# Nanobody edits at the surface of a VOC domain-containing protein

Target, a VOC domain-containing protein: MILGVDHVQITIPKGAEEEGKSFYCDILGLKEVEKPDSLKGRGGFWLEAGSLQVHVGTEEGFDRLSTKAHVAYQVEDISFWRDRLSENKIEIFDSVPIPGFERFEFRDPFGNRVEMIQEIK

Starting nanobody, numbered sequentially along the chain: EVQLVESGGGLVQPGGSLRLSCAASGFDFSISFMSWVRQAPGKGLEWVSYISGFLGYTNYADSVKGRFTISRDNSKNTLYLQMNSLRAEDTASYYCARIDPEDGGLDVWGQGTLVTVSS

The two are predicted to dock like this:
């Protein structure tokens, strides 16, 4: 029986870890967690997002802009996040509505599609 | 009224350098992902480089990495492509384009500027 999702992985270009942390930690507020010693030499970094981890690996290419694949982050106050992203000059766009939710999408600096979503009760 | 206008193309010898400019108007340039694309005579479009709005992160096609540098001056609404160590195969029309954040495609294009690398 599958019990749930343990983690998700996204990628950034090799050598882009500082830019990645500036975005995901400083702007999005995700907390970096330590990788196991056996994986520390591989580049990238790991993040905590609620009960899940986001593993940021490294990978060359620009296909990130052409893919629909993305992570959707559940947020407590989506209006706060709209304002914070706007303050940091991050262009957001709305996509097809999901009834009962507010959501929007944006790109990280490397072209990864990112979504924020909040259930409206 | 959204416009992109390229300039700086011309004839250059192999090994030479050239700087392309792209003047943007009618949209918020500072937040936009911007791209250079080229088309050699008789060939399809080839992506060259992009620069993000946030942090100004840059990325390059393997064919130009190490020789070309994309940059932007948000105060002048201008995108640049510095092309060094030019080769005959770099001969192409070069287009400045804006990346649509929703689908990752190119939604606004300039008219292009021709670069010819020839002895």
């Amino acid at each position: 029986m599958i019990l749930g999702v343990d983690h998700v992985q996204i990628t950034i270009p090799k050598g882009a870890e500082e830019e990645g942390k500036s975005f995901y930690c400083d702007i999005l507020g995700l907390k970096e967690v330590e990788k196991p010693d056996s994986l520390k030499g591989r580049g990238g970094f790991w993040l905590e997002a609620g009960s899940l981890q986001v593993h940021v690996g490294t990978e060359e290419g620009f296909d990130r802009l052409s893919t629909k694949a993305h992570v959707a982050y559940q947020v407590e106050d989506i209006s706060f996040w709209r304002d914070r992203l706007s303050e940091n000059k991050i262009e957001i766009f709305d996509s097809v509505p999901i009834p009962g939710f507010e959501r929007f999408e944006f790109r990280d600096p490397f072209g990864n599609r990112v979504e924020m979503i909040q259930e409206i009760k | 009224e959204v416009q992109l206008v390229e300039s700086g193309g011309g004839l250059v010898q192999p090994g030479g350098s050239l700087r392309l400019s792209c003047a943007a108007s009618g949209f918020d340039f500072s937040i936009s992902f911007m791209s250079w694309v080229r088309q050699a005579p008789g060939k399809g479009l080839e992506w060259v480089s992009y620069i993000s709005g946030f942090l100004g992160y840059t990325n390059y096609a393997d064919s130009v990495k190490g020789r070309f540098t994309i940059s932007r001056d948000n105060s002048k609404n201008t995108l640049y492509l510095q092309m060094n160590s030019l080769r005959a195969e770099d001969t192409a029309s070069y287009y400045c384009a804006r990346i649509d954040p929703e689908d990752g495609g190119l939604d606004v294009w300039g008219q292009g500027t021709l670069v010819t690398v020839s002895s």

Both the interfaces and the effects on binding described here came from computer models and their scoring; nothing was measured.

## The CDR3 loop

The first mutant carried threonine in place of Asp103. In the starting design, Asp103 made only slight contact with the target's Leu65, Ser66, Arg107 and Arg113. Under this edit, the affinity of the binder was predicted to move upward, and Thr103 was carried forward. Thr103 still grazed Leu65 and Arg107, while the neighbouring Glu102 lost a backbone hydrogen bond to Arg107. These contacts do not explain the gain.

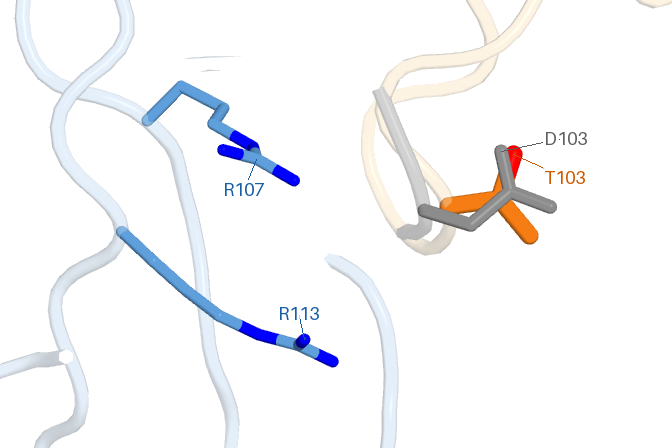
Threonine in place of Asp103 (orange, with the old side chain in gray), near the target's Arg107 and Arg113 (blue). Here and below, any dashes link polar atoms that lie close in one sampled model; the text counts only contacts that most of the models share.

The next mutant combined arginine in place of Ser52, in CDR2, with alanine in place of Glu102. Ser52 had packed against the target's Pro109; Glu102 had packed against Phe93 and held Arg113 through a backbone hydrogen bond. With the running best as the baseline, the pair was predicted to lower affinity for the target by a large margin, and it was dropped. The model gave no reliable placement for either new residue. Alanine is probably too short to replace glutamate's cover over Phe93, but the two edits cannot be separated.

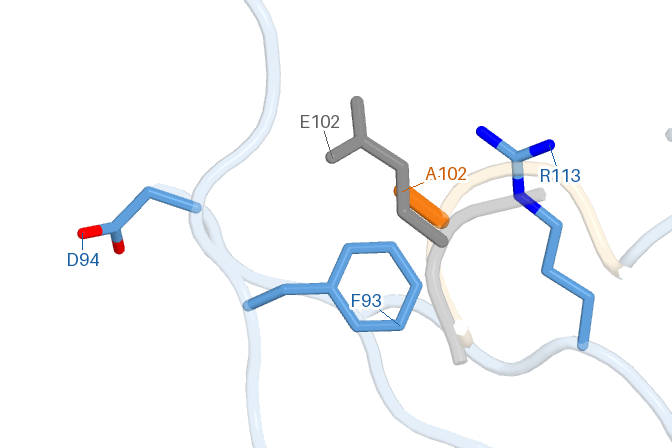
Alanine in place of Glu102, with the target's Phe93, Asp94 and Arg113.

Phenylalanine in place of Glu102 was then tried alone, at the same contacts with Phe93 and Arg113. Relative to the running best, the predicted affinity of this binder was plainly lowered, and the edit was not kept. Phe102 retained both the packing on Phe93 and the backbone hydrogen bond to Arg113. Aromatic contact with Phe93 was therefore not enough, perhaps because the position also favors a polar end on the side chain.

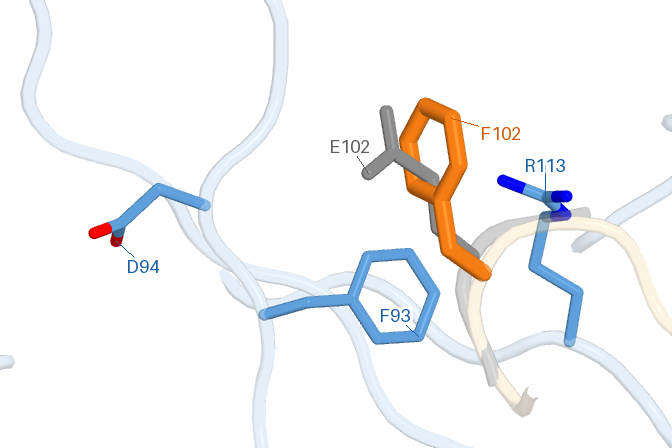
Phenylalanine in place of Glu102, with the target's Phe93, Asp94 and Arg113.

A further mutant placed arginine at position 102, in place of Glu102, and asparagine in place of Asp100, which had no steady target contact. The paired edits were predicted to boost affinity for the target, and both entered the running best. Arg102 still packed on Phe93, and its side chain gained a hydrogen bond to the backbone of Asp94, although the backbone bond to Arg113 was gone. Asn100 touched nothing steadily. The new hydrogen bond is a plausible contributor, but the gain belongs to the pair.

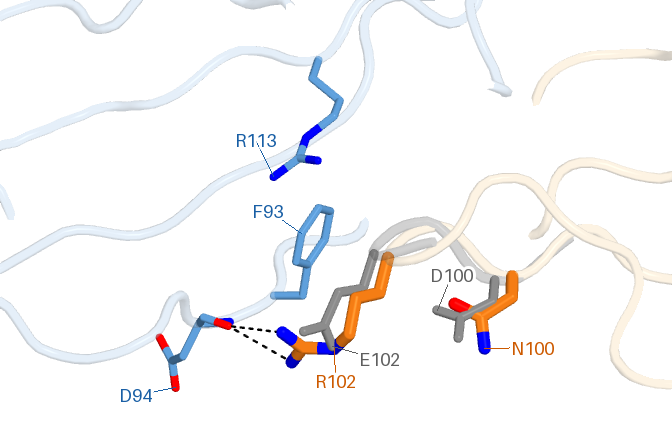
Arginine in place of Glu102 and asparagine in place of Asp100, with the target's Phe93, Asp94 and Arg113.

## CDR1 and its neighbours

Phenylalanine in place of Ile31 was paired with serine in place of Gly104. Ile31, in CDR1, had packed on the target's Lys89 and Glu91; Gly104, in CDR3, had only brushed Leu65 and Arg107. Predicted affinity for the target after these edits was greatly reduced, and neither was kept. Neither new residue could be placed with confidence. The larger ring may have crowded the space Ile31 filled, though the serine could equally be at fault.

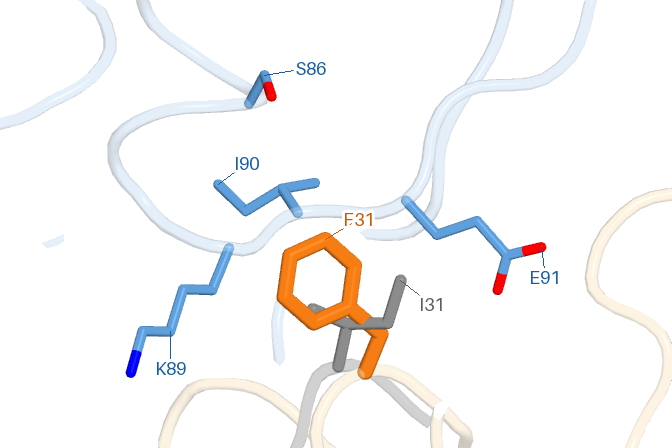
Phenylalanine in place of Ile31, with the target's Ser86, Lys89, Ile90 and Glu91.

The next mutant had lysine in place of Ser32, which had made no steady contact, and tyrosine in place of Phe54, a CDR2 residue then packed on Lys89. Under these edits, the affinity of the binder was predicted to move upward, and both were carried forward. Lys32 packed on Glu91 and formed a salt bridge with it, while Tyr54 packed on Phe23, Ile27 and Ile90. Pairing opposite charges at Glu91 is a likely source of the gain, but this mutant alone could not separate the edits.

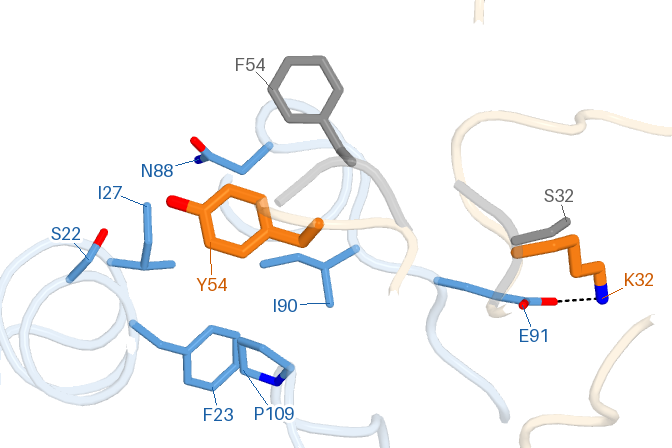
Lysine in place of Ser32 and tyrosine in place of Phe54, with the target's Phe23, Ile27, Ile90 and Glu91 among the residues drawn.

Valine in place of Phe33 was then combined with serine in place of Arg102. Phe33 had packed on Arg107 and Pro109; Arg102 had packed on Phe93, with hydrogen bonds to the backbone of Asp94 and, through its own backbone, to Arg107. With the running best as the baseline, the pair was predicted to lower affinity for the target, and it was set aside. Val33 lost steady contact, and Ser102 kept only the packing on Phe93. Both side chains were probably too small to reach what their predecessors had held.

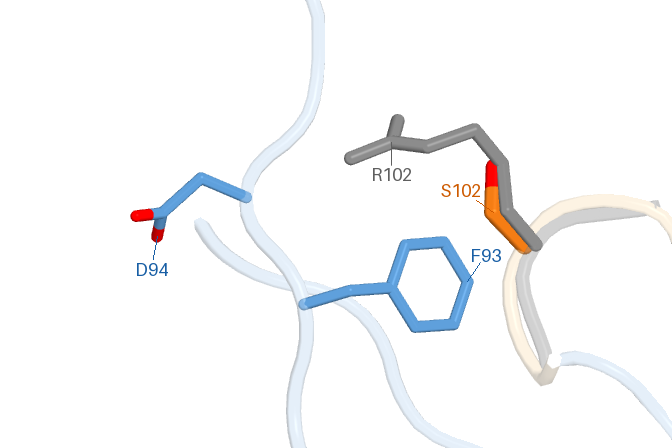
Serine in place of Arg102, with the target's Phe93 and Asp94.

## The CDR2 loop

Consider alanine in place of Gly53, a residue with no steady target contact. Relative to the running best, the predicted affinity was neither raised nor lowered to any clear degree, and glycine stayed. Ala53 just grazed Lys89, so the small added methyl group probably contributed little.

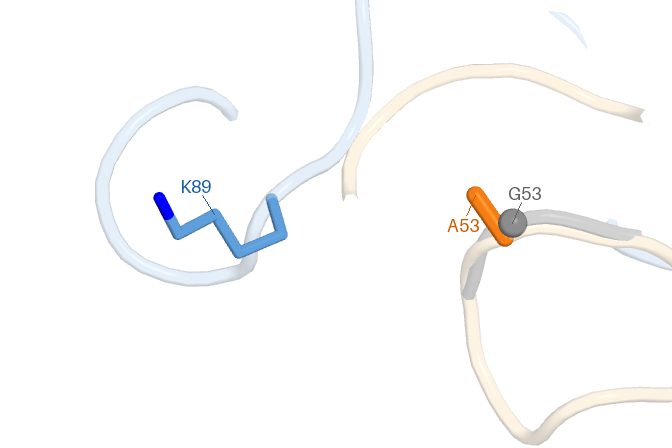
Alanine in place of Gly53, with the target's Lys89.

Phenylalanine in place of Tyr54 restored the starting residue on the newer background, where Tyr54 packed on Phe23, Ile27 and Ile90. The mutation was predicted to spare affinity for the target, with little or no change, and tyrosine was retained. Phe54 kept all three contacts and added Pro109. The aromatic ring appears to matter more here than the hydroxyl, which also suggests that Lys32 supplied most of the earlier paired gain.

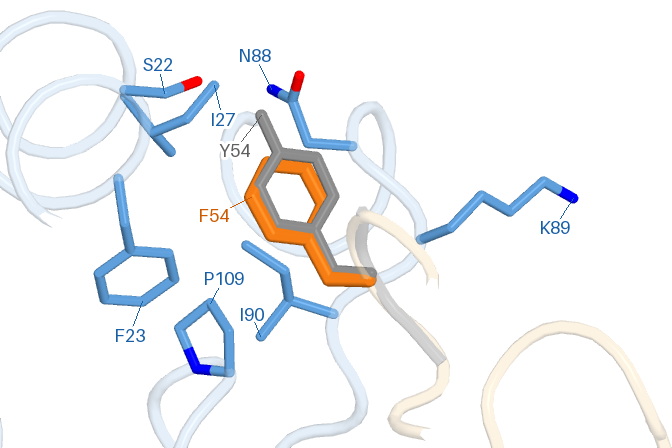
Phenylalanine in place of Tyr54, with the target's Phe23, Ile27, Ile90 and Pro109 among the residues drawn.

Another mutant had aspartate in place of Gly56, again a position without steady target contact. Predicted affinity for the target after the edit was improved, and Asp56 joined the running best. It made no steady contact either, so the interface offers no explanation for the gain.

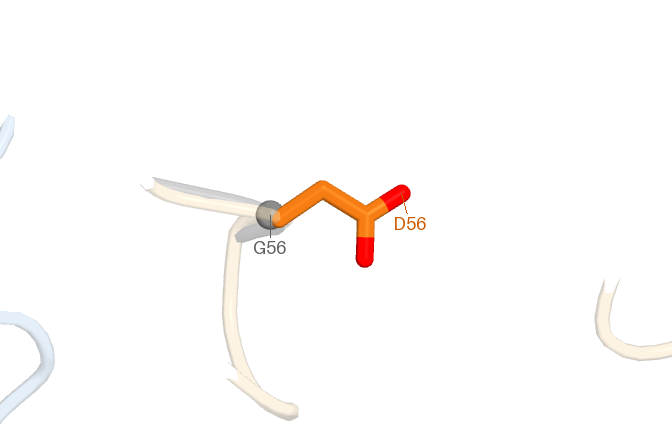
Aspartate in place of Gly56, with no target residue close enough to be drawn.

## The CDR1 edge and the Tyr57 contact

Arginine in place of Ile31 returned to the packing on Lys89 and Glu91. Under this edit, the affinity of the binder was predicted to move sharply downward, and isoleucine stayed. Arg31 had no dependable modelled position. A long, positively charged side chain beside Lys89 probably brought both crowding and repulsion, despite the nearby Glu91.

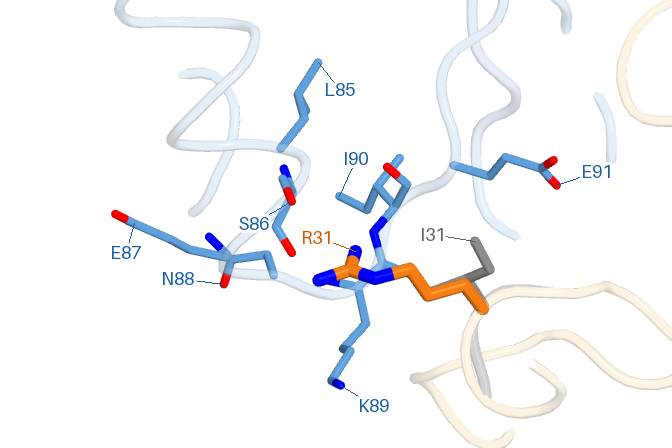
Arginine in place of Ile31, laid onto the earlier design's pose, with the target's Lys89, Ile90 and Glu91 among the residues drawn.

The following mutant joined methionine in place of Phe33 to lysine in place of Tyr57. Phe33 had packed on Arg107 and Pro109, and Tyr57 on Pro13, Ala16, Glu19, Pro109 and Phe110. With the running best as the baseline, the pair was predicted to lower affinity for the target greatly, and it was rejected. Neither replacement was placed reliably. Losing two aromatic rings from a largely nonpolar area is a reasonable explanation, without showing which loss mattered more.

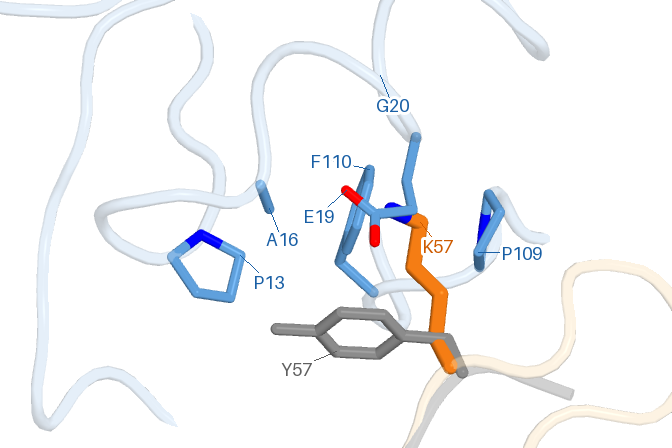
Lysine in place of Tyr57, laid onto the earlier design's pose, with the target's Pro13, Ala16, Glu19, Pro109 and Phe110 among the residues drawn.

## CDR3 and CDR2 together

Consider phenylalanine in place of Pro101, which had packed on Glu91 and Phe93 and formed a backbone hydrogen bond to Arg107. Relative to the running best, the predicted affinity was lowered by a large margin, and proline stayed. Phe101 kept those contacts and added packing on Phe106 and Arg107. However, Phe33 lost its packing on Arg107, and Tyr50 lost Leu65. The bulkier ring probably displaced its neighbours, costing more than it gained.

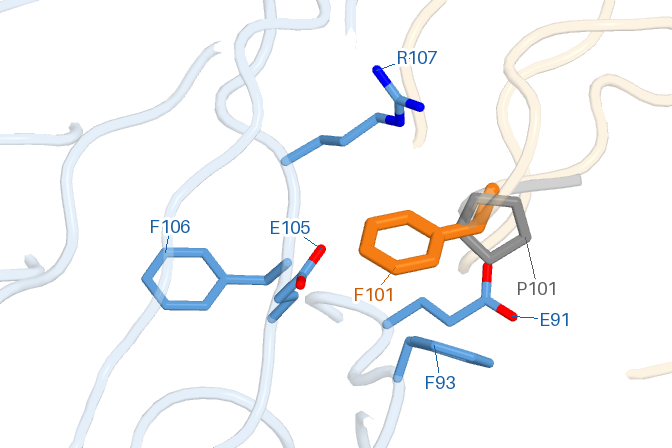
Phenylalanine in place of Pro101, with the target's Glu91, Phe93, Glu105, Phe106 and Arg107.

Phenylalanine in place of Tyr54 was next paired with glutamate in place of Arg102. Tyr54 now packed on Phe23, Ile27, Ile90 and Pro109 and hydrogen-bonded Ser22; Arg102 held Phe93, the backbone of Asp94 and Arg107 as before. The pair was predicted to spare affinity for the target, leaving it about the same, and the running best stood. Phe54 lost Ser22 and Pro109 but touched Asn88. Glu102 stayed on Phe93, with backbone hydrogen bonds to Arg107 and Arg113, and Tyr50 gained a hydrogen bond to the backbone of Pro109. These exchanges may have balanced out.

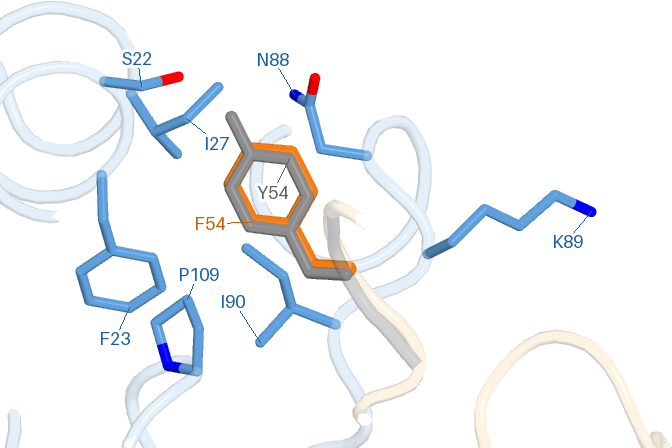
Phenylalanine in place of Tyr54, with the target's Ser22, Phe23, Ile27, Asn88, Ile90 and Pro109 among the residues drawn.

Lysine in place of Tyr57 came back alongside asparagine in place of Gly104. Tyr57 still spanned Pro13, Ala16, Glu19, Pro109 and Phe110, and Gly104 still only brushed Leu65 and Arg107. Predicted affinity for the target after these edits was greatly reduced, and both were discarded. Lys57 kept Glu19, Pro109 and Phe110 but lost Pro13 and Ala16. Asn104 packed on Leu65 and hydrogen-bonded its backbone, yet Ile99 lost Leu65, Phe33 lost Pro109 and Tyr50 lost its bond to the backbone of Phe110. Lysine probably could not match the breadth of tyrosine's packing, although Asn104 may share the blame.

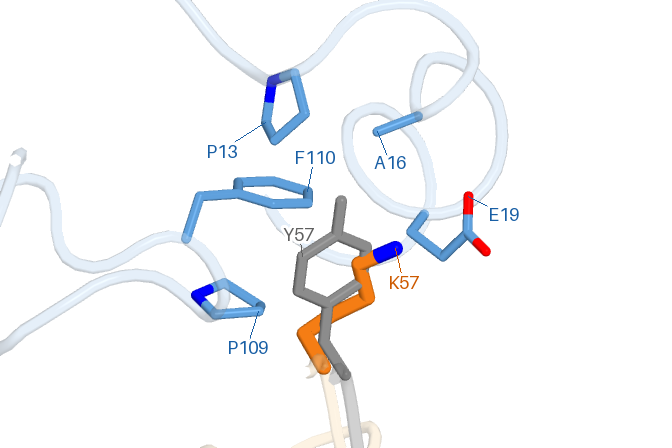
Lysine in place of Tyr57, with the target's Pro13, Ala16, Glu19, Pro109 and Phe110.

One more mutant put tyrosine in place of Lys32, the salt-bridge partner of Glu91, and threonine in place of Ile99, which packed on Leu65. Under these edits, the affinity of the binder was predicted to move far downward, and neither was adopted. Tyr32 kept a hydrogen bond to Glu91 but not the salt bridge. Thr99 still packed on Leu65, Phe33 gained Gly111, and Tyr50 lost Leu65. Losing the positive charge opposite Glu91 is a likely cause, with the smaller, more polar Thr99 a possible second.

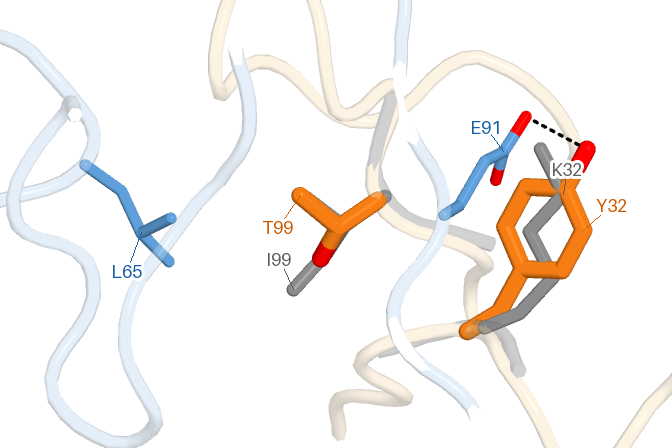
Tyrosine in place of Lys32 and threonine in place of Ile99, with the target's Leu65 and Glu91.

The overall best was therefore the mutant that introduced Asp56, which also carried Lys32, Tyr54, Asn100, Arg102 and Thr103. Its predicted affinity was far better than that of the starting design.

Final nanobody: EVQLVESGGGLVQPGGSLRLSCAASGFDFSIKFMSWVRQAPGKGLEWVSYISGYLDYTNYADSVKGRFTISRDNSKNTLYLQMNSLRAEDTASYYCARINPRTGGLDVWGQGTLVTVSS

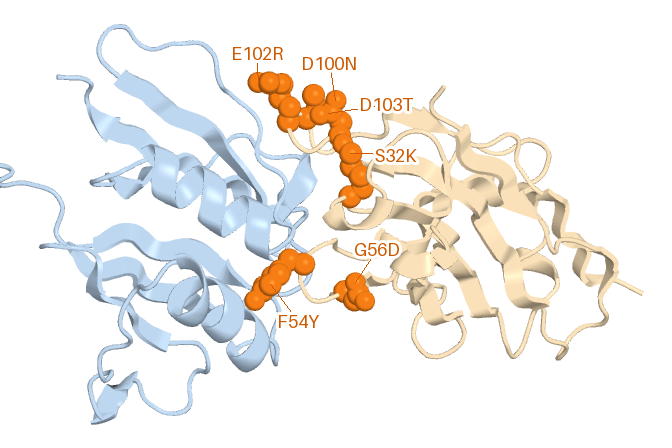
The whole final complex, with the target in pale blue, the binder in pale orange and the side chains that differ from the start as orange spheres.

## What this target wants from a binder

The predictions favored a compact, nonpolar side chain at position 31, where isoleucine met Lys89 and Glu91, and a positive charge at position 32 to pair with Glu91. An aromatic ring suited position 54, over Phe23, Ile27 and Ile90, with or without a hydroxyl. Tyrosine was favored at position 57, against Pro13, Ala16 and Phe110, and phenylalanine at position 33, near Arg107 and Pro109, though every replacement at those two positions was tested alongside another edit.

In CDR3, proline at position 101 was clearly preferred to a bulky ring. Position 102 appeared to favor a long polar side chain over Phe93: arginine and glutamate both fared well, while phenylalanine did not, and alanine and serine failed only in pairs. The predictions advise against bulk at position 31 or 101, and more tentatively against replacing Gly104 or Ile99. The gains with Thr103 and Asp56 are worth keeping, but their contacts do not show why they helped.